# Mutating a minibinder against a tautomerase-like protein

The target is a bacterial 4-oxalocrotonate tautomerase-like domain-containing protein.

Target sequence: MPHVNIKYFPVPLSGEQEAALVATLTEAVQNAFGCDGGIVSIALEPVPADEWDPRVYQPEIVERAHLLRKTPNY

Starting binder sequence: QNSFAEMLLQRLEDENGRPVYIASAGKFFLIKLYYDFEDLDANEYTDEQEAKIEKAMKEIFKIASKVLFPAYEKLLKALQ

Modelled complex:
């Protein structure tokens, strides 16, 4: 089941822009994996600059680096 | 030279051996893709499976860039 999560620096997007983005992303995932669009999930999360470190950098970059040290990968 | 393409192939594993795929555009956005292949007990991915993931990440990155970067450019102009 494909799940796409995009965390991004905030920028105003209209509801129309957001809907078009979600629709286009869903189609790209369907084409790449050959799956039904109904099983594709898309999450768009604007993250304020002052929250970027605790919400994005720490969990996605720093914590993953910690796991890599515990599990030799190559 | 080809650094952006190499960033799109960044694969990490959690403590259970499940793959987590990440691509980023510097400080502007970070994309995380989860895909459960039906035979996930293998630690080696086929060339076909990797090609599908790479294709998906490249397209997702391209689509996000086409929407977000013009919006960032417009925002920066408004702030000058």
């Amino acid at each position: 089941m494909p799940h796409v999560n995009i965390k991004y620096f905030p920028v105003p997007l209209s509801g129309e822009q957001e809907a078009a983005l979600v629709a286009t992303l869903t189609e790209a995932v369907q084409n790449a994996f050959g799956c039904d669009g109904g099983i594709v999930s898309i999450a768009l999360e604007p993250v304020p600059a002052d929250e970027w470190d605790p919400r994005v950098y720490q969990p996605e970059i720093v914590e993953r680096a910690h796991l890599l040290r515990k599990t030799p990968n190559y | 030279q080809n650094s952006f393409a190499e960033m799109l192939l960044q694969r990490l594993e959690d403590e259970n051996g499940r793959p987590v795929y990440i691509a980023s555009a510097g400080k502007f956005f970070l994309i995380k893709l989860y895909y459960d292949f039906e035979d996930l007990d293998a630690n080696e991915y086929t060339d076909e499976q990797e090609a599908k993931i790479e294709k998906a990440m490249k397209e997702i990155f391209k689509i996000a860039s086409k929407v977000l970067f013009p919006a960032y450019e417009k925002l920066l102009k408004a702030l000058q």

All structures, and all judgments of whether binding rises, falls or holds, are computed rather than measured.

## Valine in place of Ile63

Following the mutation of Ile63 to valine, the binder is predicted to bind about as tightly as the starting design. Ile63 sits in the binder's helix, against Thr24 and Leu25 of a target helix. Valine is one carbon smaller but similarly branched and nonpolar, and it reaches the same residues. The starting design is kept.

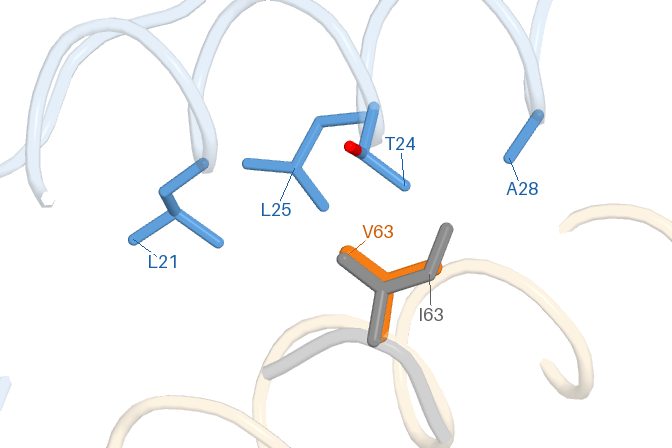
Valine in place of Ile63, with the old side chain gray, the new one orange, and target Leu21, Thr24, Leu25 and Ala28 blue. These views use one predicted model apiece and draw its polar contacts as dashes; some don't hold up in repeat predictions, and the text doesn't count them.

## Glutamate in place of Lys32

Glutamate in place of Lys32 is probably a neutral change, according to the prediction. This position lies on the binder's third strand, which pairs with a target strand through backbone hydrogen bonds. Lysine forms a salt bridge with target Glu60 but sits near the positive Lys7 and Arg64.

Glutamate reverses the arrangement, bridging to target Lys7 and hydrogen bonding to Asn5 while sitting near the negative Glu60. Either charge meets both attraction and repulsion, which may explain the tie. Lys32 stays.

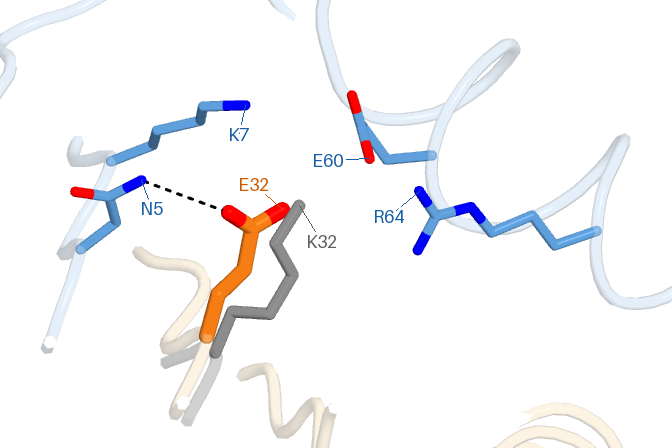
Glutamate in place of Lys32, with target Asn5, Lys7, Glu60 and Arg64.

## Arginine in place of Ile60, valine in place of Ile63

With arginine in place of Ile60 and valine in place of Ile63, the binder is predicted to hold the target far less firmly. No reliable bound structure emerges, so only the old contacts offer clues. Ile60 points from the binder's helix into a nonpolar patch formed by target Val4, Leu25 and Val29. Since Val63 alone is tolerated, the likely cause is arginine, whose charge would be costly to bury there. Neither mutation is kept.

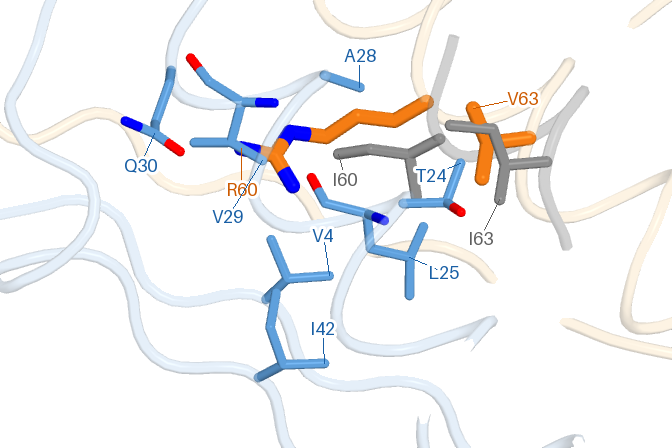
Arginine in place of Ile60 and valine in place of Ile63, laid onto the earlier design's pose near target Val4, Thr24, Leu25 and Val29.

## Glutamate in place of Leu30, leucine in place of Tyr34

The computed verdict on glutamate in place of Leu30 and leucine in place of Tyr34 is that binding holds steady. Both lie on the pairing strand. Glutamate still touches target Val56 but gives up Glu60 and Ile61, while Leu34 loses the tyrosine's side-chain contact with target His3. The backbone bonds to target Lys7 and His3 survive, and may matter more here than the side chains. The variant is set aside.

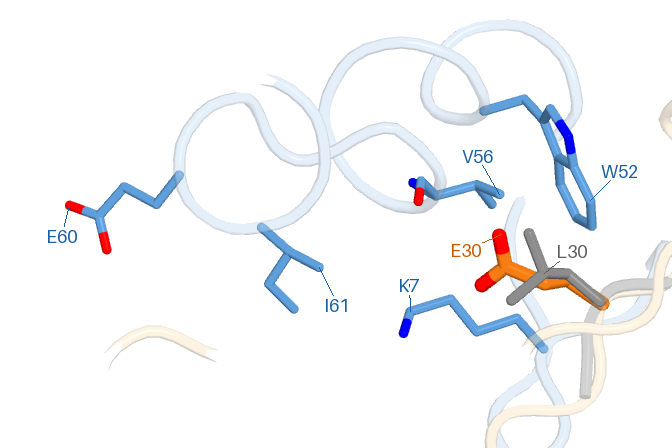
Glutamate in place of Leu30, with target Lys7, Trp52, Val56, Glu60 and Ile61.

## Glutamine in place of both Leu12 and Phe29

After glutamine replaces both Leu12 and Phe29, the binder is expected to bind about as tightly as the best design so far. On the first strand, Gln12 trades contact with target Leu68 for a hydrogen bond to Arg64. On the pairing strand, Gln29 loses the aromatic contact with target Tyr8, while binder Lys27 gains contacts with target Trp52 and Tyr57. Gains and losses may cancel, and neither mutation is carried forward.

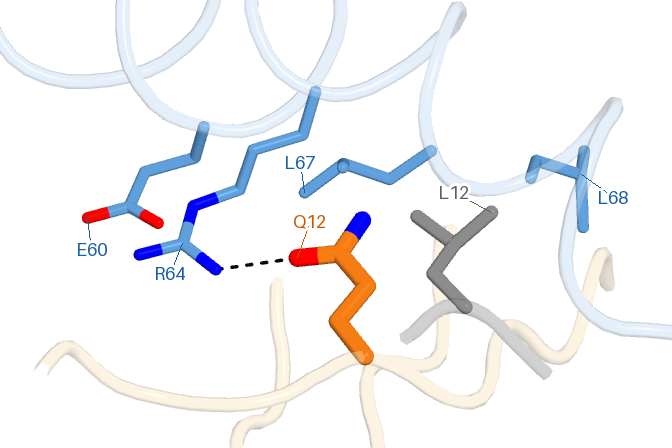
Glutamine in place of Leu12, with target Glu60, Arg64, Leu67 and Leu68.

## Methionine in place of Leu68

Methionine in place of the binder's Leu68 is modelled as a probably neutral change. Both side chains extend from the helix to rest against target Tyr8. Methionine is flexible, nonpolar and close to leucine in size, so it plausibly covers the ring equally well. Leucine is retained.

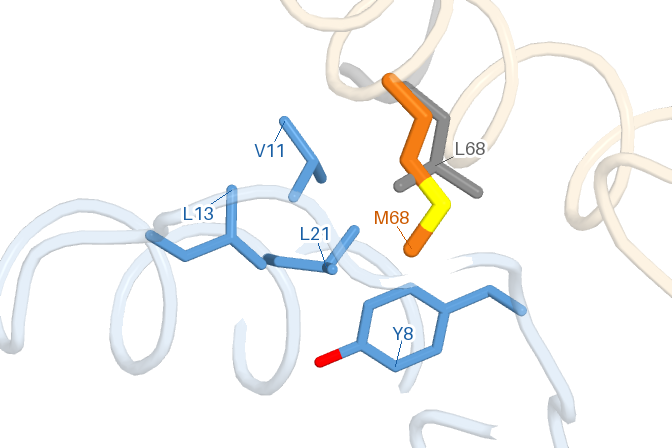
Methionine in place of binder Leu68, with target Tyr8, Val11, Leu13 and Leu21.

## Leucine in place of Ile22, serine in place of Lys27

With leucine in place of Ile22 and serine in place of Lys27, the binder's predicted grip is about as firm as before. Position 22, on the second strand, only grazes target Glu60 in either form, and position 27, in a loop, only brushes target Phe9 and Trp52. Such marginal contacts probably leave little to lose. The design stays as it is.

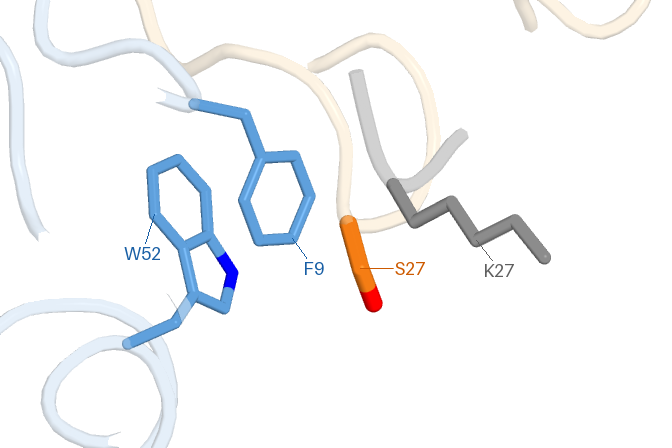
Serine in place of Lys27, with target Phe9 and Trp52.

## Glutamate in place of Leu12, glutamine in place of Lys32

For glutamate in place of Leu12 and glutamine in place of Lys32, the verdict is steady predicted binding. Glu12 lets go of target Arg64 and Leu68 and finds no lasting partner. Gln32 exchanges the salt bridge for hydrogen bonds to target Asn5 and Lys7, and being neutral it escapes lysine's charge repulsion, which may offset the losses. Neither mutation is adopted.

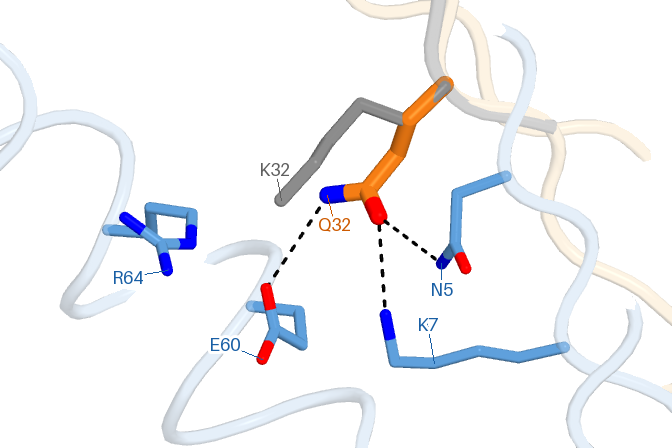
Glutamine in place of Lys32, with target Asn5, Lys7, Glu60 and Arg64.

## Lysine in place of Val20

Following the mutation of Val20 to lysine, binding is predicted to stay about the same. This second-strand valine hardly reaches target Arg64, and lysine brings a like charge near it. Water may screen the repulsion, or the flexible side chain may bend away. Val20 stays.

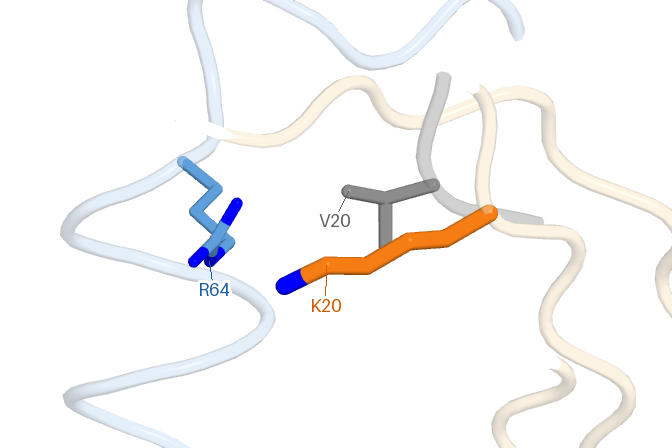
Lysine in place of Val20, with target Arg64.

## Leucine in place of Ile60

Leucine in place of Ile60 probably makes a better binder, by the computation. It meets the same target residues as isoleucine, Val4, Leu25 and Val29, and elsewhere binder Leu12 gains contact with target Ile61 and Ala65.

The local contacts alone do not explain the gain. Leucine branches farther from the backbone and generally suits helices better, so it may fit this patch more comfortably. This variant becomes the best design so far.

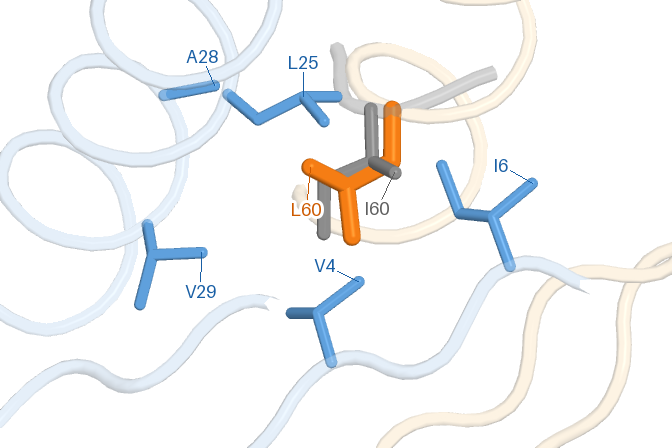
Leucine in place of Ile60, with target Val4, Ile6, Leu25, Ala28 and Val29.

## Aspartate in place of Glu13, valine in place of Ile31

With aspartate in place of Glu13 and valine in place of Ile31, the binder is predicted to hold less firmly than the best design so far. Each side chain loses a carbon. On the first strand, Asp13 gives up contact with target Leu68 and only skims Arg64 and Leu67. On the pairing strand, Val31 still meets target Ile6, though perhaps less snugly. Either shortening could be responsible, and both are dropped.

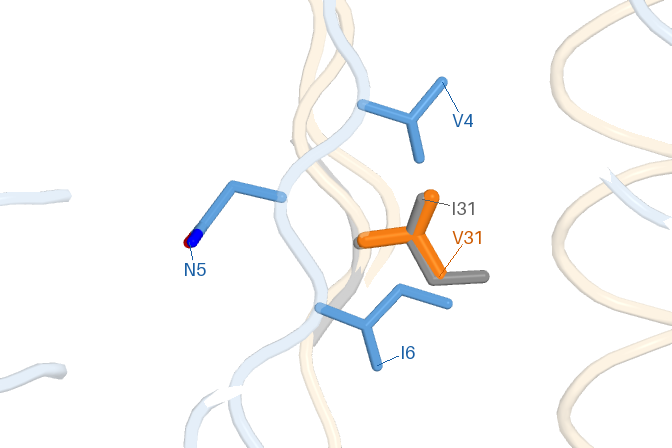
Valine in place of Ile31, with target Val4, Asn5 and Ile6.

## Asparagine in place of Ile31, isoleucine in place of Val67

The verdict on asparagine in place of Ile31 and isoleucine in place of Val67 is that predicted binding worsens greatly. The variant cannot be placed on the target with confidence. Beforehand, Ile31 lies against target Ile6, and Val67, in the helix, against target Leu21. Polar asparagine would suit a nonpolar strand position poorly, but the larger Ile67 might also crowd its neighbour, and the effects are not separated. Both are discarded.

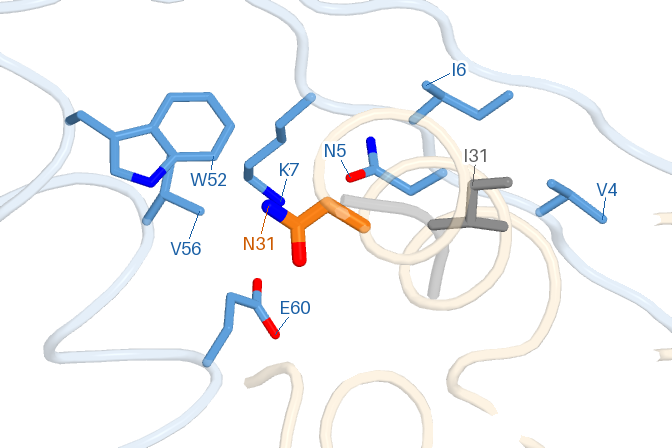
Asparagine in place of Ile31, laid onto the earlier design's pose near target Val4, Asn5, Ile6 and Lys7.

## Alanine in place of Leu30, leucine in place of Tyr34

Once alanine replaces Leu30 and leucine replaces Tyr34, binding is expected to match the best design so far. Alanine is too short to keep leucine's contacts with target Trp52, Val56, Glu60 and Ile61, while Leu34 adds side-chain contact with target His3. Both keep their backbone bonds, again suggesting that position 30 contributes mainly through strand pairing. The variant is not kept.

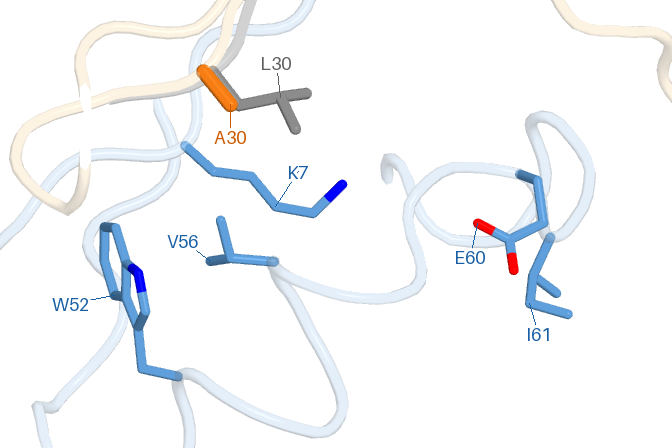
Alanine in place of Leu30, with target Lys7, Trp52, Val56, Glu60 and Ile61.

## Glutamine in place of Glu44

Glutamine in place of Glu44 is predicted to be roughly neutral. This binder loop position has no persistent contact with the target before or after, so removing its charge presumably matters little to the interface. Glu44 remains.

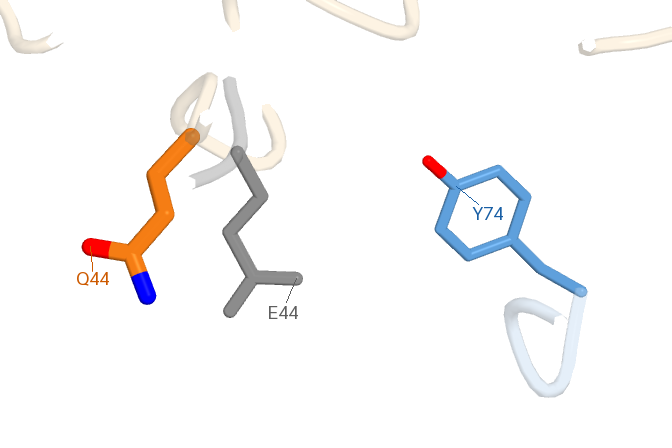
Glutamine in place of Glu44, with target Tyr74.

## Proline in place of Phe28, leucine in place of Tyr34

With proline in place of Phe28 and leucine in place of Tyr34, the modelled binder holds on about as firmly. Proline lacks a backbone NH and often disrupts strands, yet here, near the start of the pairing strand, it keeps the backbone bond to target Phe9, presumably through its carbonyl. It also leans against Phe9, as Leu34 does against target His3. These added contacts bring no clear benefit, and neither mutation is kept.

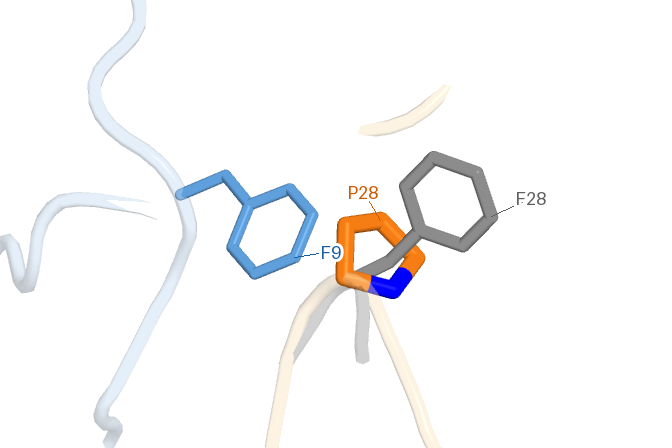
Proline in place of Phe28, with target Phe9.

## Isoleucine in place of Tyr34, proline in place of Tyr35

The computed verdict on isoleucine in place of Tyr34 and proline in place of Tyr35 is improved binding. Ile34 keeps the backbone bond to target His3 and adds side-chain contact with it. In the following loop, Pro35 stays against target Phe33 but loses Pro2, and binder Asp36 now hydrogen bonds to the backbone of target Met1.

Isoleucine favors strands and proline restricts the backbone, so together they may settle this end of the strand, though neither can be credited alone. Both join Leu60 in the best design so far.

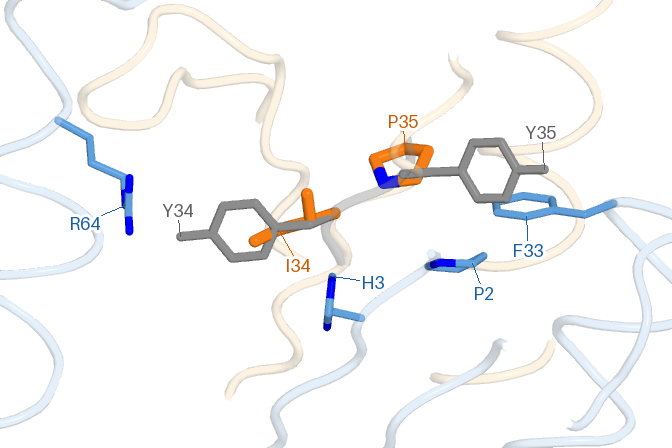
Isoleucine in place of Tyr34 and proline in place of Tyr35, with target Pro2, His3, Phe33 and Arg64.

## Leucine in place of Gln10

Following the mutation of Gln10 to leucine, the binder is predicted to bind about as tightly as the best design so far. From the first strand, either side chain only grazes target Ile61, so the added nonpolar surface probably finds little to cover. Gln10 stays.

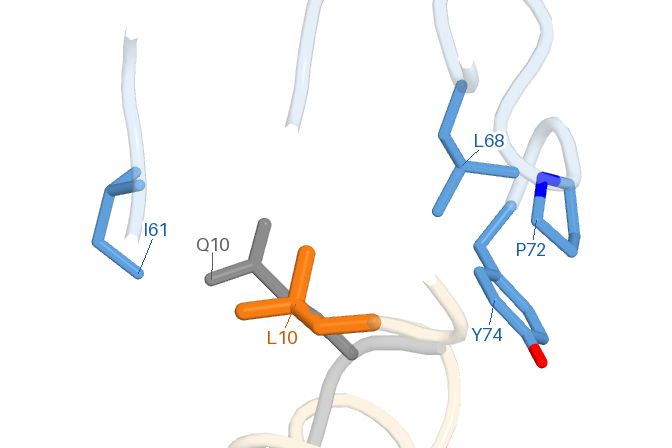
Leucine in place of Gln10, with target Ile61, Leu68, Pro72 and Tyr74.

## Threonine in place of Leu12

Threonine in place of Leu12 is probably neutral for predicted binding. It keeps the contact with target Arg64 and adds Leu67 and Leu68. Together with the glutamine and glutamate variants, this suggests that position 12 touches the target without contributing much. The mutation is not adopted.

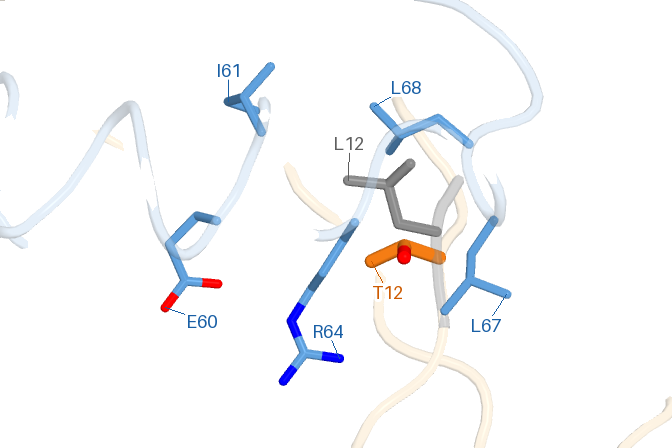
Threonine in place of Leu12, with target Arg64, Leu67 and Leu68.

## Leucine in place of Gln10, tyrosine in place of Phe37

With leucine in place of Gln10 and tyrosine in place of Phe37, the binder is expected to hold the target less firmly. Leu10 again just brushes target Ile61, and its neutrality alone points to the tyrosine. Phe37 reaches from a binder loop to target Phe33, a contact that Tyr37 fails to maintain, perhaps because its hydroxyl is poorly accommodated in these nonpolar surroundings. Neither mutation is kept.

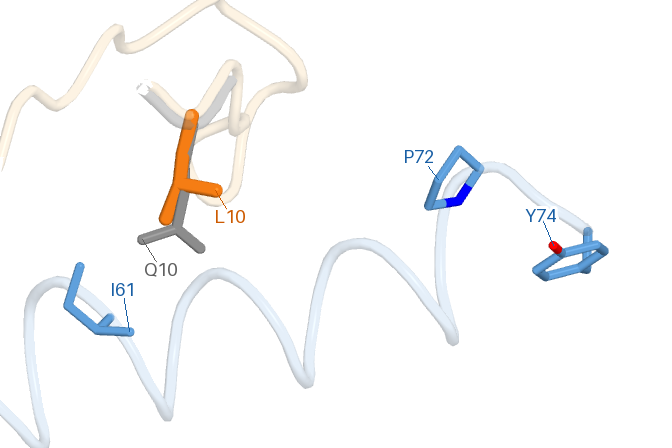
Leucine in place of Gln10, with target Ile61, Pro72 and Tyr74.

## The resulting design and what the target wants

The best design overall has isoleucine in place of Tyr34, proline in place of Tyr35 and leucine in place of Ile60. It is predicted to bind far better than the starting design, with a confidently modelled interface.

Final binder sequence: QNSFAEMLLQRLEDENGRPVYIASAGKFFLIKLIPDFEDLDANEYTDEQEAKIEKAMKELFKIASKVLFPAYEKLLKALQ

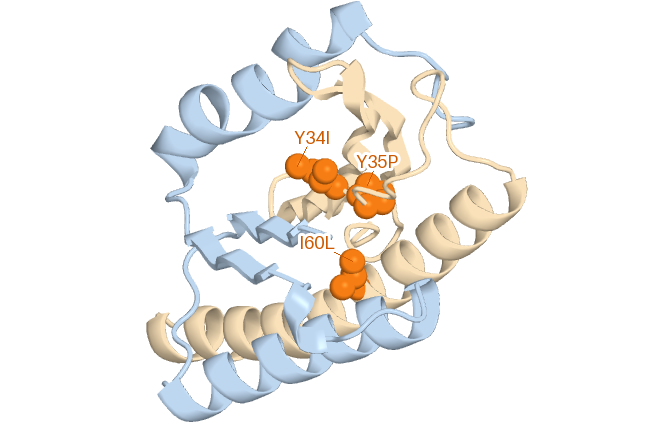
The whole final complex, with the target pale blue, the binder pale orange and the side chains that differ from the start as orange spheres.

The predictions favor a binder whose strand, residues 28 to 34, pairs with the backbone of target His3, Asn5, Lys7 and Phe9, while its helix covers the adjacent nonpolar surface. At binder position 60, facing target Val4, Leu25 and Val29, leucine does best of the residues tried. Isoleucine is the safest choice at 31, against target Ile6, although it is only ever changed alongside another residue. Ile34 and Pro35 are favored as a pair, and phenylalanine is preferred at 37, against target Phe33.

Similar nonpolar side chains serve equally well at binder positions 63 and 68, and positions 12, 30 and 32 accept quite different chemistry without predicted gain. What the predictions appear to disfavor is charge or polarity in the nonpolar part of the interface, as in the variants carrying Arg60, Asn31 or Tyr37, along with shortening Glu13 and Ile31 together.